Designing a minibinder for a clostridial branched-chain-amino-acid aminotransferase

The starting design is a helical minibinder of 64 residues that rests its first and third helices against a branched-chain-amino-acid aminotransferase from Clostridia. All structures and binding outcomes here are computed predictions, not laboratory measurements.

Target: MPAAVVYFNGSLRPLTETAINPADPGFLYGAGLFETIRIEDGRALFLTEHLDRLTSSSRRLGWPVPDSSGLPAAIQATIAANQVTTGRGRLNFFQGSQGYNLMFTAENGLPYTPEDYREGYRAAIVTICRNQHSPLAGLKTMNYLENLLAMAEAREKGAREALLLNLDGYLAEGSRSNLFIIREDTLFTPDLASGPLPGLARSRVLKLAAALGLTVKEEPLKPKALLAAGEAFLTNSLMEILPLTWVDGRPIGNGRPGPVTTLLRSRYQDEKAALRG

Starting binder: MSDFDELSKLKLKALKFYRKTGDLDEVRKEIYEFLKDNPDFTEDDAEEVLDWIRDFKEDLTKDK

The predicted pose of the binder on its target:
Amino acid sequence: MPAAVVYFNGSLRPLTETAINPADPGFLYGAGLFETIRIEDGRALFLTEHLDRLTSSSRRLGWPVPDSSGLPAAIQATIAANQVTTGRGRLNFFQGSQGYNLMFTAENGLPYTPEDYREGYRAAIVTICRNQHSPLAGLKTMNYLENLLAMAEAREKGAREALLLNLDGYLAEGSRSNLFIIREDTLFTPDLASGPLPGLARSRVLKLAAALGLTVKEEPLKPKALLAAGEAFLTNSLMEILPLTWVDGRPIGNGRPGPVTTLLRSRYQDEKAALRG
Amino acid sequence: MSDFDELSKLKLKALKFYRKTGDLDEVRKEIYEFLKDNPDFTEDDAEEVLDWIRDFKEDLTKDK
């Protein structure tokens, strides 16, 4: 097997021959954006939506827009060169010493097992807050240390995900995920003003649930609403829909994945398959 | 078999009814009345809906 191959600034090259300049502001200050992309059957899923979000985020920061005209082909070539079938890609766009760097890496494997979906995740509400007033609110930036510290706090409490409150005490999101709760026939998720990332999987779930006739509400949610919910789940592009069954040692509902969560996950898979066909 | 979306809507309606009644026999009656007016749905669809609720029956009743 050849060494891992990366896309870097217009070309594919071996990882061992690829260096990031240590003077780059992306490294020094975290001046960068990223996308995490699910790969199935050797293809990047929802790539257009990922690139659109990257472009929109770049414009919001006043940065150059990454050149996306040849990028999808380069991403697919990188996936093929690494022989990735089911796994994850990471696309980084970050400030360099003389312009911007664009880098894509891909690897086999997802960090979620079938058991994770059968049992659901445990989460902890952590002390680190999401500042919904930050100019970075709603952006997927390389300024990620707060998320890592949130996850470390959650892990210390025996949890697999951290849930962050915003400065007003409302639930915002997980450290790597968006949060949904179900009460009776209504699906709730924190509104964007609460400070979560506008996740691509989150958006797909909102549209899917509405199409199935569920009442859908985006609004501020207190922790007590989560603890009183019948079901809860987390979303991101890699996990898609993953049940959330315990928070701070207390069960959500009966502590097992619920029927609405399971139905939404099944329909998410069907819609994904229909888009490829 | 009917459209995946339409079957999913029936499942959600049936689940709502089951949560109110706690009685799968009442849900069965309601679904089979629905079939009379909705010929695109089959008895296989009805049984799929009932099986789906049955898979979660223990969980749903424990919340009471």
């Amino acid at each position: 097997m050849p060494a891992a191959v990366v896309y870097f600034n217009g070309s594919l090259r071996p990882l061992t021959e690829t260096a990031i300049n240590p003077a780059d502001p992306g490294f020094l200050y975290g001046a960068g954006l990223f996308e995490t992309i699910r790969i199935e059957d050797g293809r990047a899923l929802f790539l257009t939506e990922h690139l659109d979000r990257l472009t929109s985020s770049s414009r919001r920061l006043g940065w150059p827009v990454p050149d996306s005209s040849g990028l999808p082909a380069a991403i697919q070539a990188t996936i093929a060169a690494n022989q990735v079938t089911t796994g994850r890609g990471r696309l980084n766009f970050f400030q360099g010493s003389q312009g911007y760097n664009l880098m894509f890496t891909a690897e086999n494997g997802l960090p979620y097992t079938p058991e994770d979906y059968r049992e659901g995740y445990r989460a902890a509400i952590v002390t680190i807050c999401r500042n919904q007033h930050s100019p970075l609110a709603g952006l997927k930036t390389m300024n990620y240390l707060e998320n890592l510290l949130a996850m470390a706090e959650a892990r210390e409490k025996g949890a697999r995900e951290a849930l962050l409150l915003n400065l007003d005490g409302y639930l915002a999101e997980g450290s790597r995920s968006n949060l949904f709760i179900i009460r009776e026939d209504t699906l709730f998720t924190p509104d964007l003003a609460s400070g979560p990332l506008p996740g691509l999987a989150r958006s797909r779930v909102l549209k899917l649930a509405a199409a199935l006739g569920l009442t859908v509400k985006e609004e501020p949610l207190k922790p007590k609403a989560l603890l009183a919910a019948g079901e809860a789940f987390l979303t991101n592009s890699l996990m898609e829909i993953l049940p959330l069954t315990w928070v701070d040692g207390r069960p959500i509902g009966n502590g097992r994945p619920g029927p609405v969560t399971t139905l939404l996950r099944s329909r998410y898979q069907d819609e994904k398959a229909a888009l490829r066909g | 078999m009917s459209d995946f979306d339409e079957l999913s809507k029936l499942k959600l309606k049936a689940l709502k009814f089951y949560r109110k009644t706690g009685d799968l026999d009442e849900v069965r009656k309601e679904i089979y009345e629905f079939l009379k007016d909705n010929p695109d749905f089959t008895e296989d669809d009805a049984e799929e809906v009932l099986d789906w609720i049955r898979d979660f029956k223990e969980d749903l009743t424990k919340d009471k």

Binder helix 1 lies across a hydrophobic patch formed by the target's L212, L214, P259 and L263, with salt bridges to the target's R267, D185 and E231 around it. Helix 3 brings W52 and F56 against the target's P259 and reaches the loop holding N254. Below, mutated residues are the binder's, and their contact partners are the target's.

1. L12, in helix 1, nestles among L212, L214 and L263. What does L12V do?

Prediction: Binding is expected to weaken, and the mutant cannot be placed reliably on the target. Valine is shorter and less suited to helices, so it probably fills this hydrophobic site less well.

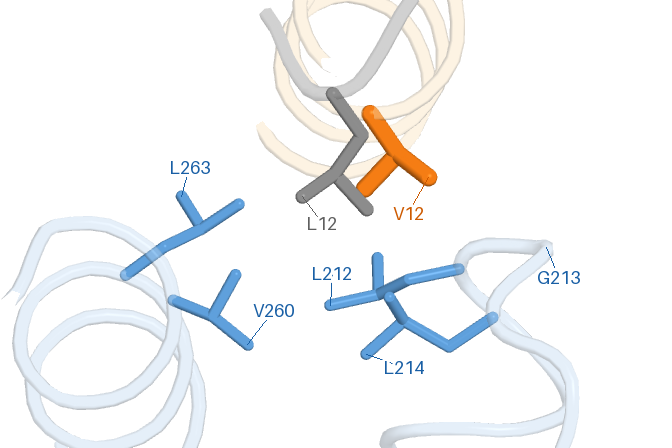
L12V near the target's L212, L214 and L263, with the old side chain gray, the new one orange and target residues blue. Each close-up shows one of several predicted models, with close polar atoms joined by dashes; only those that persist from model to model count as bonds in the text.

2. D5 touches L212 and pairs with R267, R19 binds E231 and the E184 backbone, and D59 bonds to N254 and R256. How does D5E, R19H, D59L fare?

Prediction: It is predicted to bind worse, with an uncertain pose. Histidine and leucine may give up salt bridges, but no mutation can be singled out.

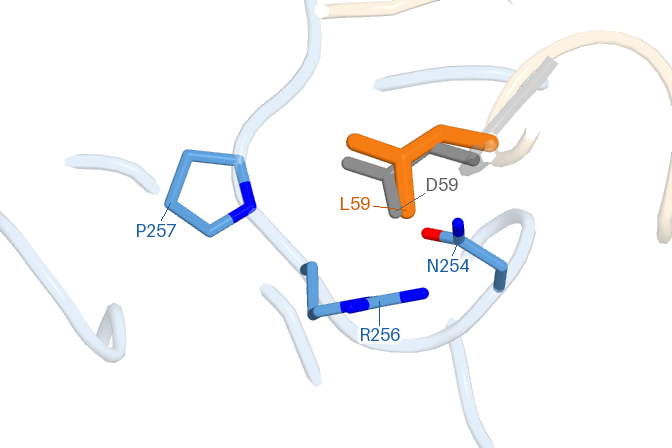
D59L beside the target's N254, R256 and P257.

3. In helix 1, K11 leans on L263, L15 covers P259, and K16 forms a salt bridge with D185. What follows from K11R, L15A and K16E?

Prediction: Predicted affinity falls sharply, and no dependable pose emerges. Alanine offers less hydrophobic surface and glutamate could repel D185; either might contribute.

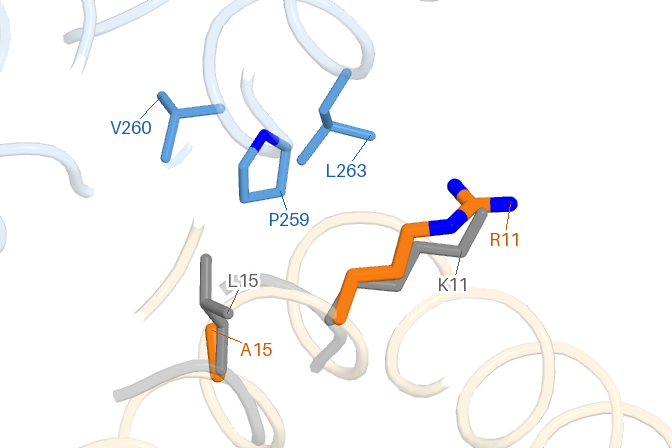
K11R and L15A, overlaid on the earlier design's pose, with the target's P259, V260 and L263.

4. D5 pairs with R267 and, like K9, touches L212, while D63 in the tail has no lasting contact. What about D5Q, K9V and D63L?

Prediction: The combination is predicted to be harmful, and its placement is unclear. Neutral glutamine cannot keep the salt bridge, which is one possible cause.

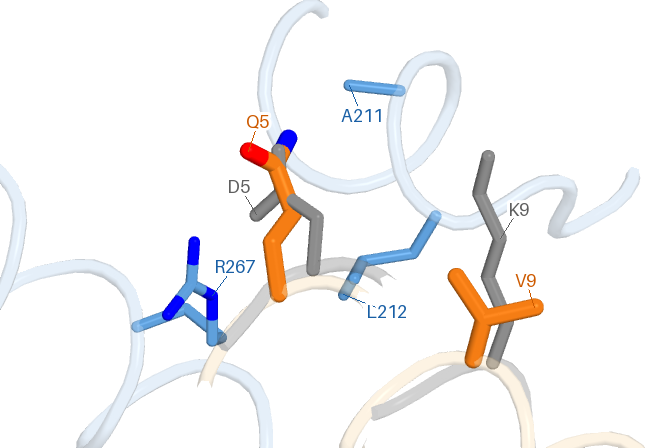
D5Q and K9V near the target's A211, L212 and R267.

5. F56, in helix 3, lies against G258, P259 and T262. What happens when F56H joins D5E and D59L, at the positions paired with R267 and R256?

Prediction: A weaker binder is expected, without a trustworthy pose. Polar histidine may suit the proline surface poorly, but the other mutations also appear in mutant 2, so its share is unknown.

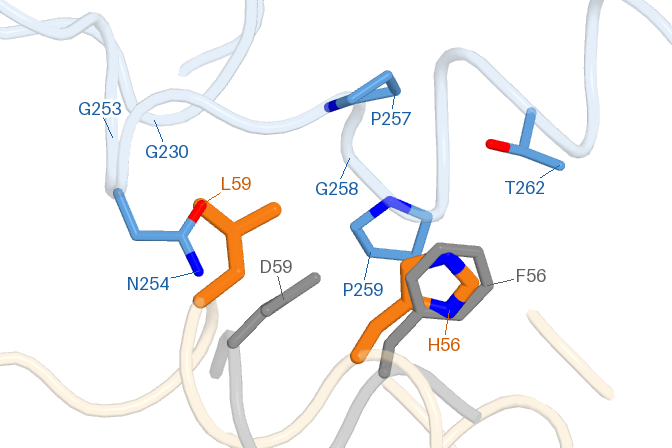
D59L and F56H near the target's N254, G258, P259 and T262.

6. F4 rests on R267 and D270, S8 sits against L212, L263 and R267, and K16 pairs with D185. How do F4Y, S8E and K16H fare together?

Prediction: They are predicted to destabilize the complex, leaving its geometry uncertain. Glutamate may be too large and charged to sit between leucines, and histidine would probably lose the salt bridge.

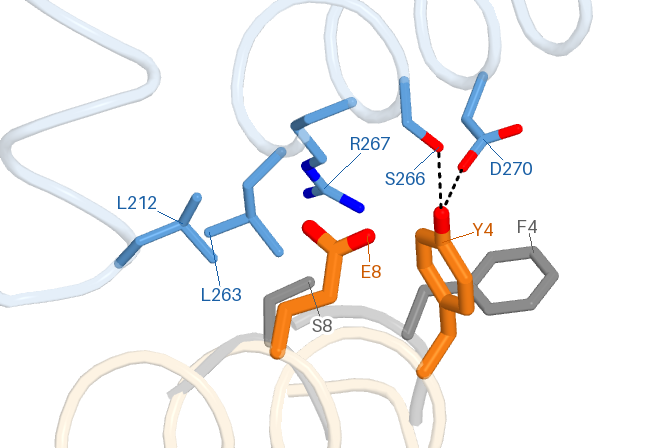
S8E and F4Y near the target's L212, L263, R267 and D270.

7. F4 lies on R267 and D270, and W52 covers P259 and L263. What comes of replacing both rings through F4A and W52Q?

Prediction: The mutant is predicted to bind much worse and finds no settled position. Glutamine is plausibly a poor cover for the hydrophobic patch, though alanine also removes packing surface.

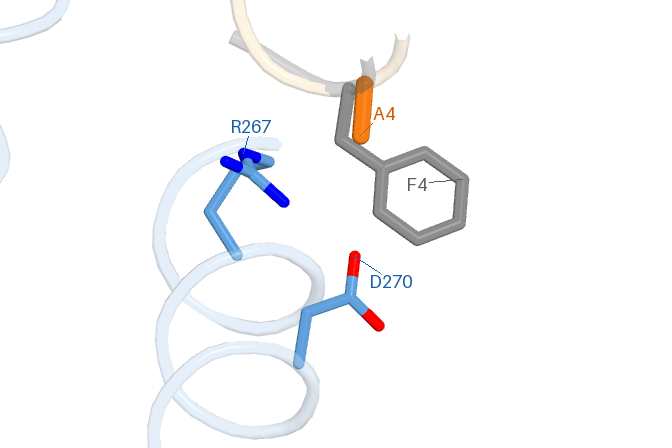
F4A beside the target's R267 and D270.

8. S8 and L12 face the target's leucines, and F56 faces P259. What is the effect of S8A, L12K and F56Y?

Prediction: Computed affinity drops steeply, with no reliable pose. Burying lysine's charge among leucines is a likely cost, although it is not tested alone.

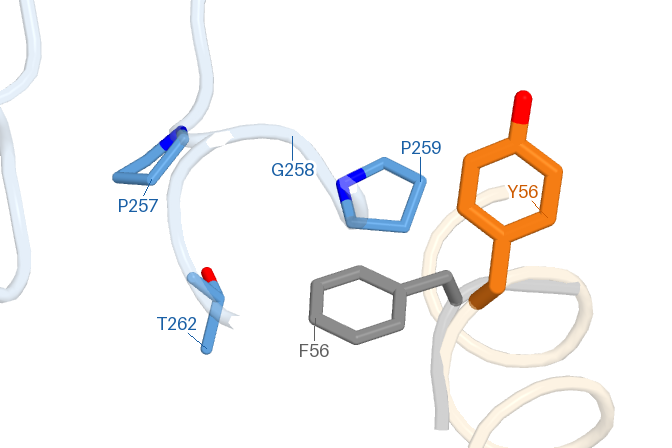
F56Y, overlaid on the earlier design's pose, with the target's P257, G258, P259 and T262.

9. F4, near the start of helix 1, sits against the charged R267 and D270. What does F4K do?

Prediction: Predicted affinity rises, making this the best design so far. K4 lies along D270 and forms a salt bridge with it, suggesting that a flexible, positive side chain suits this polar edge better than a ring.

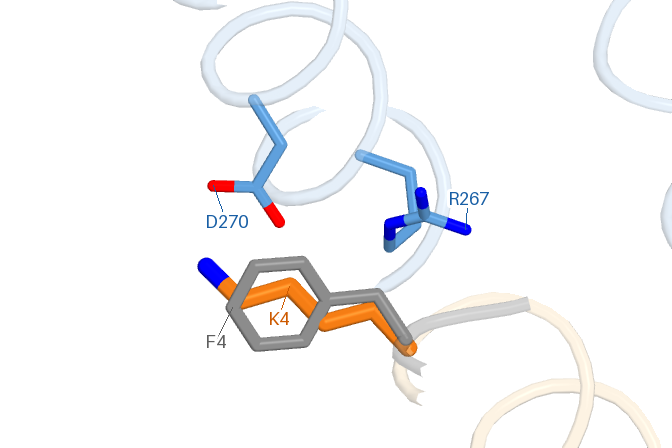
F4K beside the target's R267 and D270.

10. With K4 in place, S8 touches L212 and L263, L12 meets those and L214, and K16 pairs with D185. How about S8Q, L12I and K16Y?

Prediction: A much weaker binder is expected, and its pose is unresolved. Isoleucine branches near the backbone, as valine does, and may fit poorly; crowding by glutamine or the loss of lysine's charge could also matter.

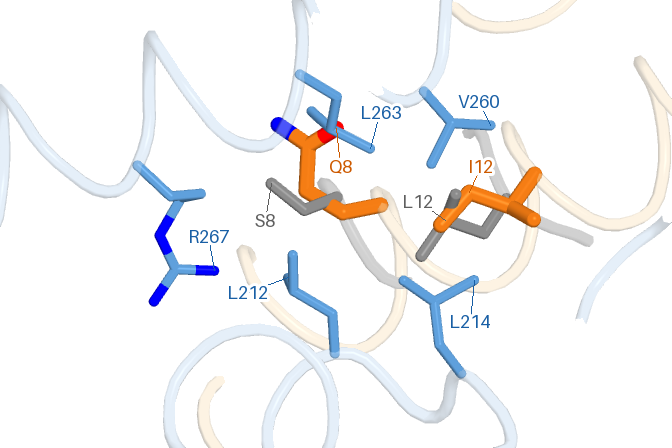
S8Q and L12I near the target's L212, L214, L263 and R267.

11. D59, in helix 3, now contacts N254 and hydrogen-bonds to it. What does D59Y change?

Prediction: Predicted affinity stays about level, and the mutation is not kept. Tyrosine bonds to the G230 backbone and lies against E231, N254, G258 and P259. These gains may only offset the lost bond to N254.

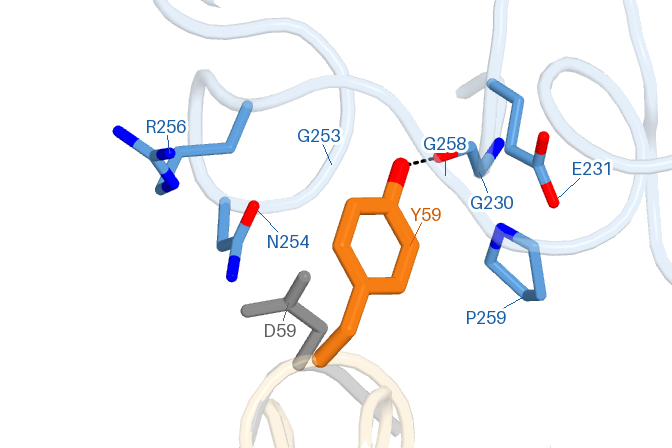
D59Y among the target's G230, E231, N254, G258 and P259.

12. S8 rests against L212 and L263, and D59 bonds to N254. How does the pair S8G and D59Q fare?

Prediction: It is predicted to stabilize the complex and becomes the best design so far. Q59 stays against N254 and hydrogen-bonds to the P257 backbone, while G8 only grazes the leucines and D5 loses contact with L212. Glutamine's reach may help, or glycine may let the helix settle differently; their effects cannot be separated.

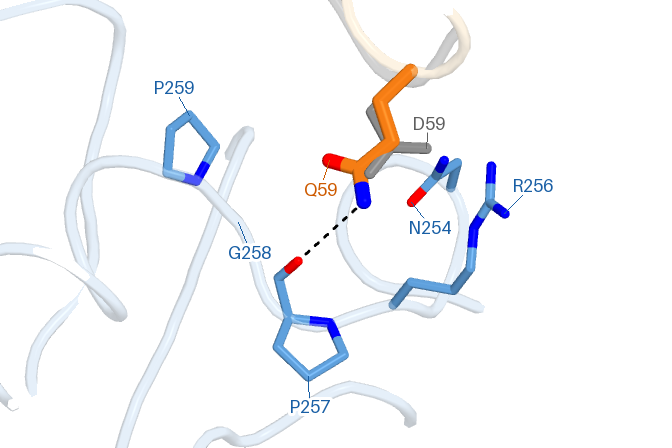
D59Q near the target's N254, P257 and G258.

13. W52 covers P259 and L263, E58 brushes R256, and D3 has no steady partner. What do D3T, W52F and E58D bring?

Prediction: The mutant is expected to be a stronger binder, and all three mutations carry forward. F52 keeps tryptophan's partners, while T3 and D58 make no lasting contact. The smaller ring may fit more neatly, but the contacts do not explain the gain.

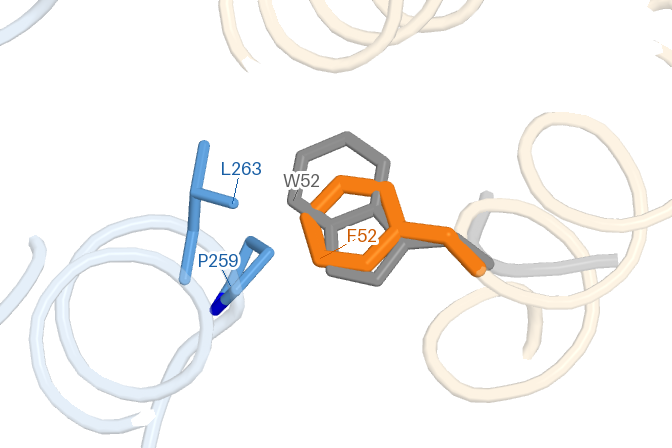
W52F against the target's P259 and L263.

14. K16 forms a salt bridge with D185, and D55 in helix 3 has no stable contact. What results from K16R and D55Q?

Prediction: The pair is predicted to be harmless but no advance, so it is dropped. R16 rests against D185 without a clear salt bridge, and Q55 just reaches T262. Keeping a positive charge near D185 may be enough.

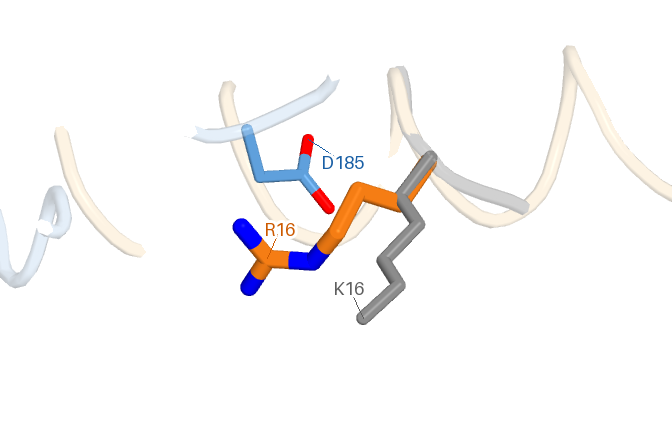
K16R beside the target's D185.

15. M1 grazes A211, K9 lies on L212, and K16 pairs with D185. What about M1G, K9R and K16R?

Prediction: Modelled binding is essentially unchanged, and the best design so far stands. G1 has no steady contact, R9 keeps L212 and adds a hydrogen bond to the A211 backbone, and R16 bridges to D185. The arginines seem to do much the same job as the lysines.

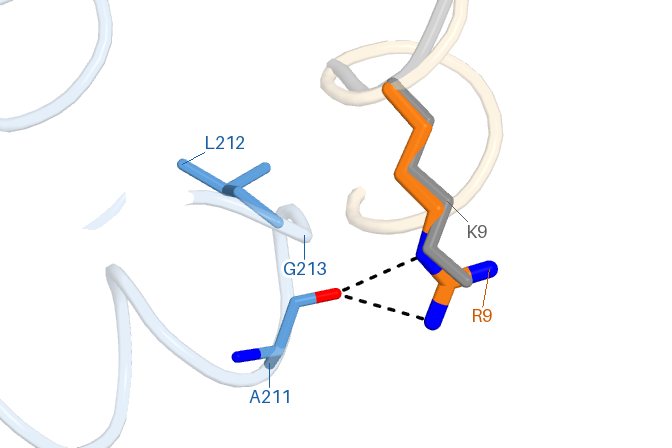
K9R near the target's A211, L212 and G213.

16. S2 lightly touches R267, L15 covers P259, and K16 pairs with D185. How do S2W, L15M and K16N fare?

Prediction: Predicted affinity falls a long way. W2 finds no steady partner, M15 touches P259 and V260, and N16 makes a hydrogen bond to D185 in place of the salt bridge. Losing the charge may matter, but the other mutations could share the blame.

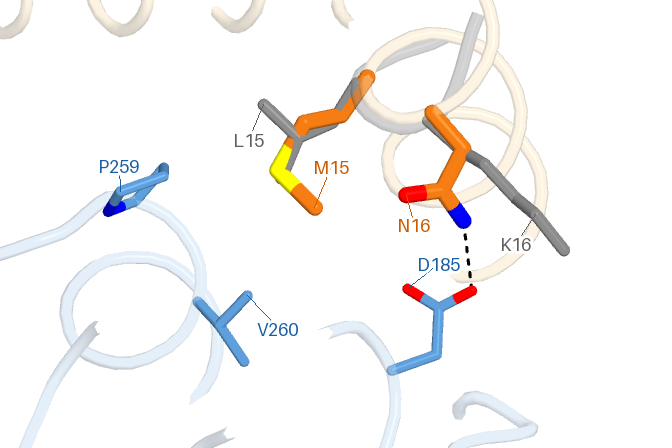
L15M and K16N near the target's D185, P259 and V260.

The best design overall is mutant 13, which carries D3T, F4K, S8G, W52F, E58D and D59Q. It is predicted to bind far better than the start, with a confidently modelled interface.

Final binder: MSTKDELGKLKLKALKFYRKTGDLDEVRKEIYEFLKDNPDFTEDDAEEVLDFIRDFKDQLTKDK

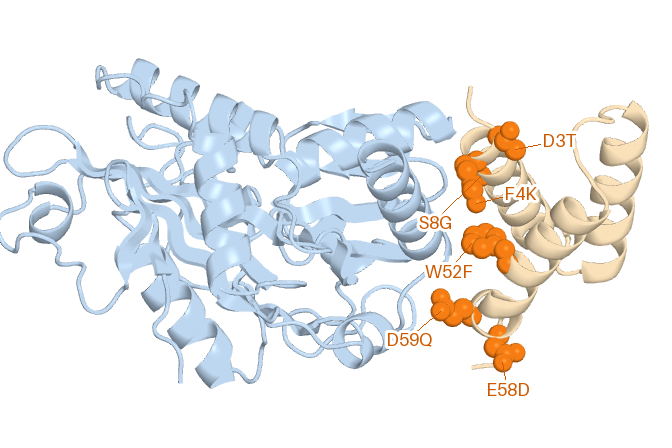
The final complex, with the target pale blue, the binder pale orange and side chains that differ from the start as orange spheres.

For this target, the predictions favor hydrophobic cover over its L212, L214, P259 and L263, supplied by the binder's L12, L15, F52 and F56 and flanked by K9 and K11. Binder position 8 appears to prefer a small residue. Around the rim, they favor positive side chains at binder positions 4, 16 and 19, facing the target's D270, D185 and E231, although K4 shows only packing in the final model. The binder's D5 pairs with the target's R267, despite a nearby like charge on E271, and Q59 reaches the target's P257 backbone.

The predictions argue against shortening the binder's L12, placing polar or charged groups on the hydrophobic patch, enlarging position 8 and removing the positive charge at 16. Only the first of these is tested alone; the others are inferred from combined mutations.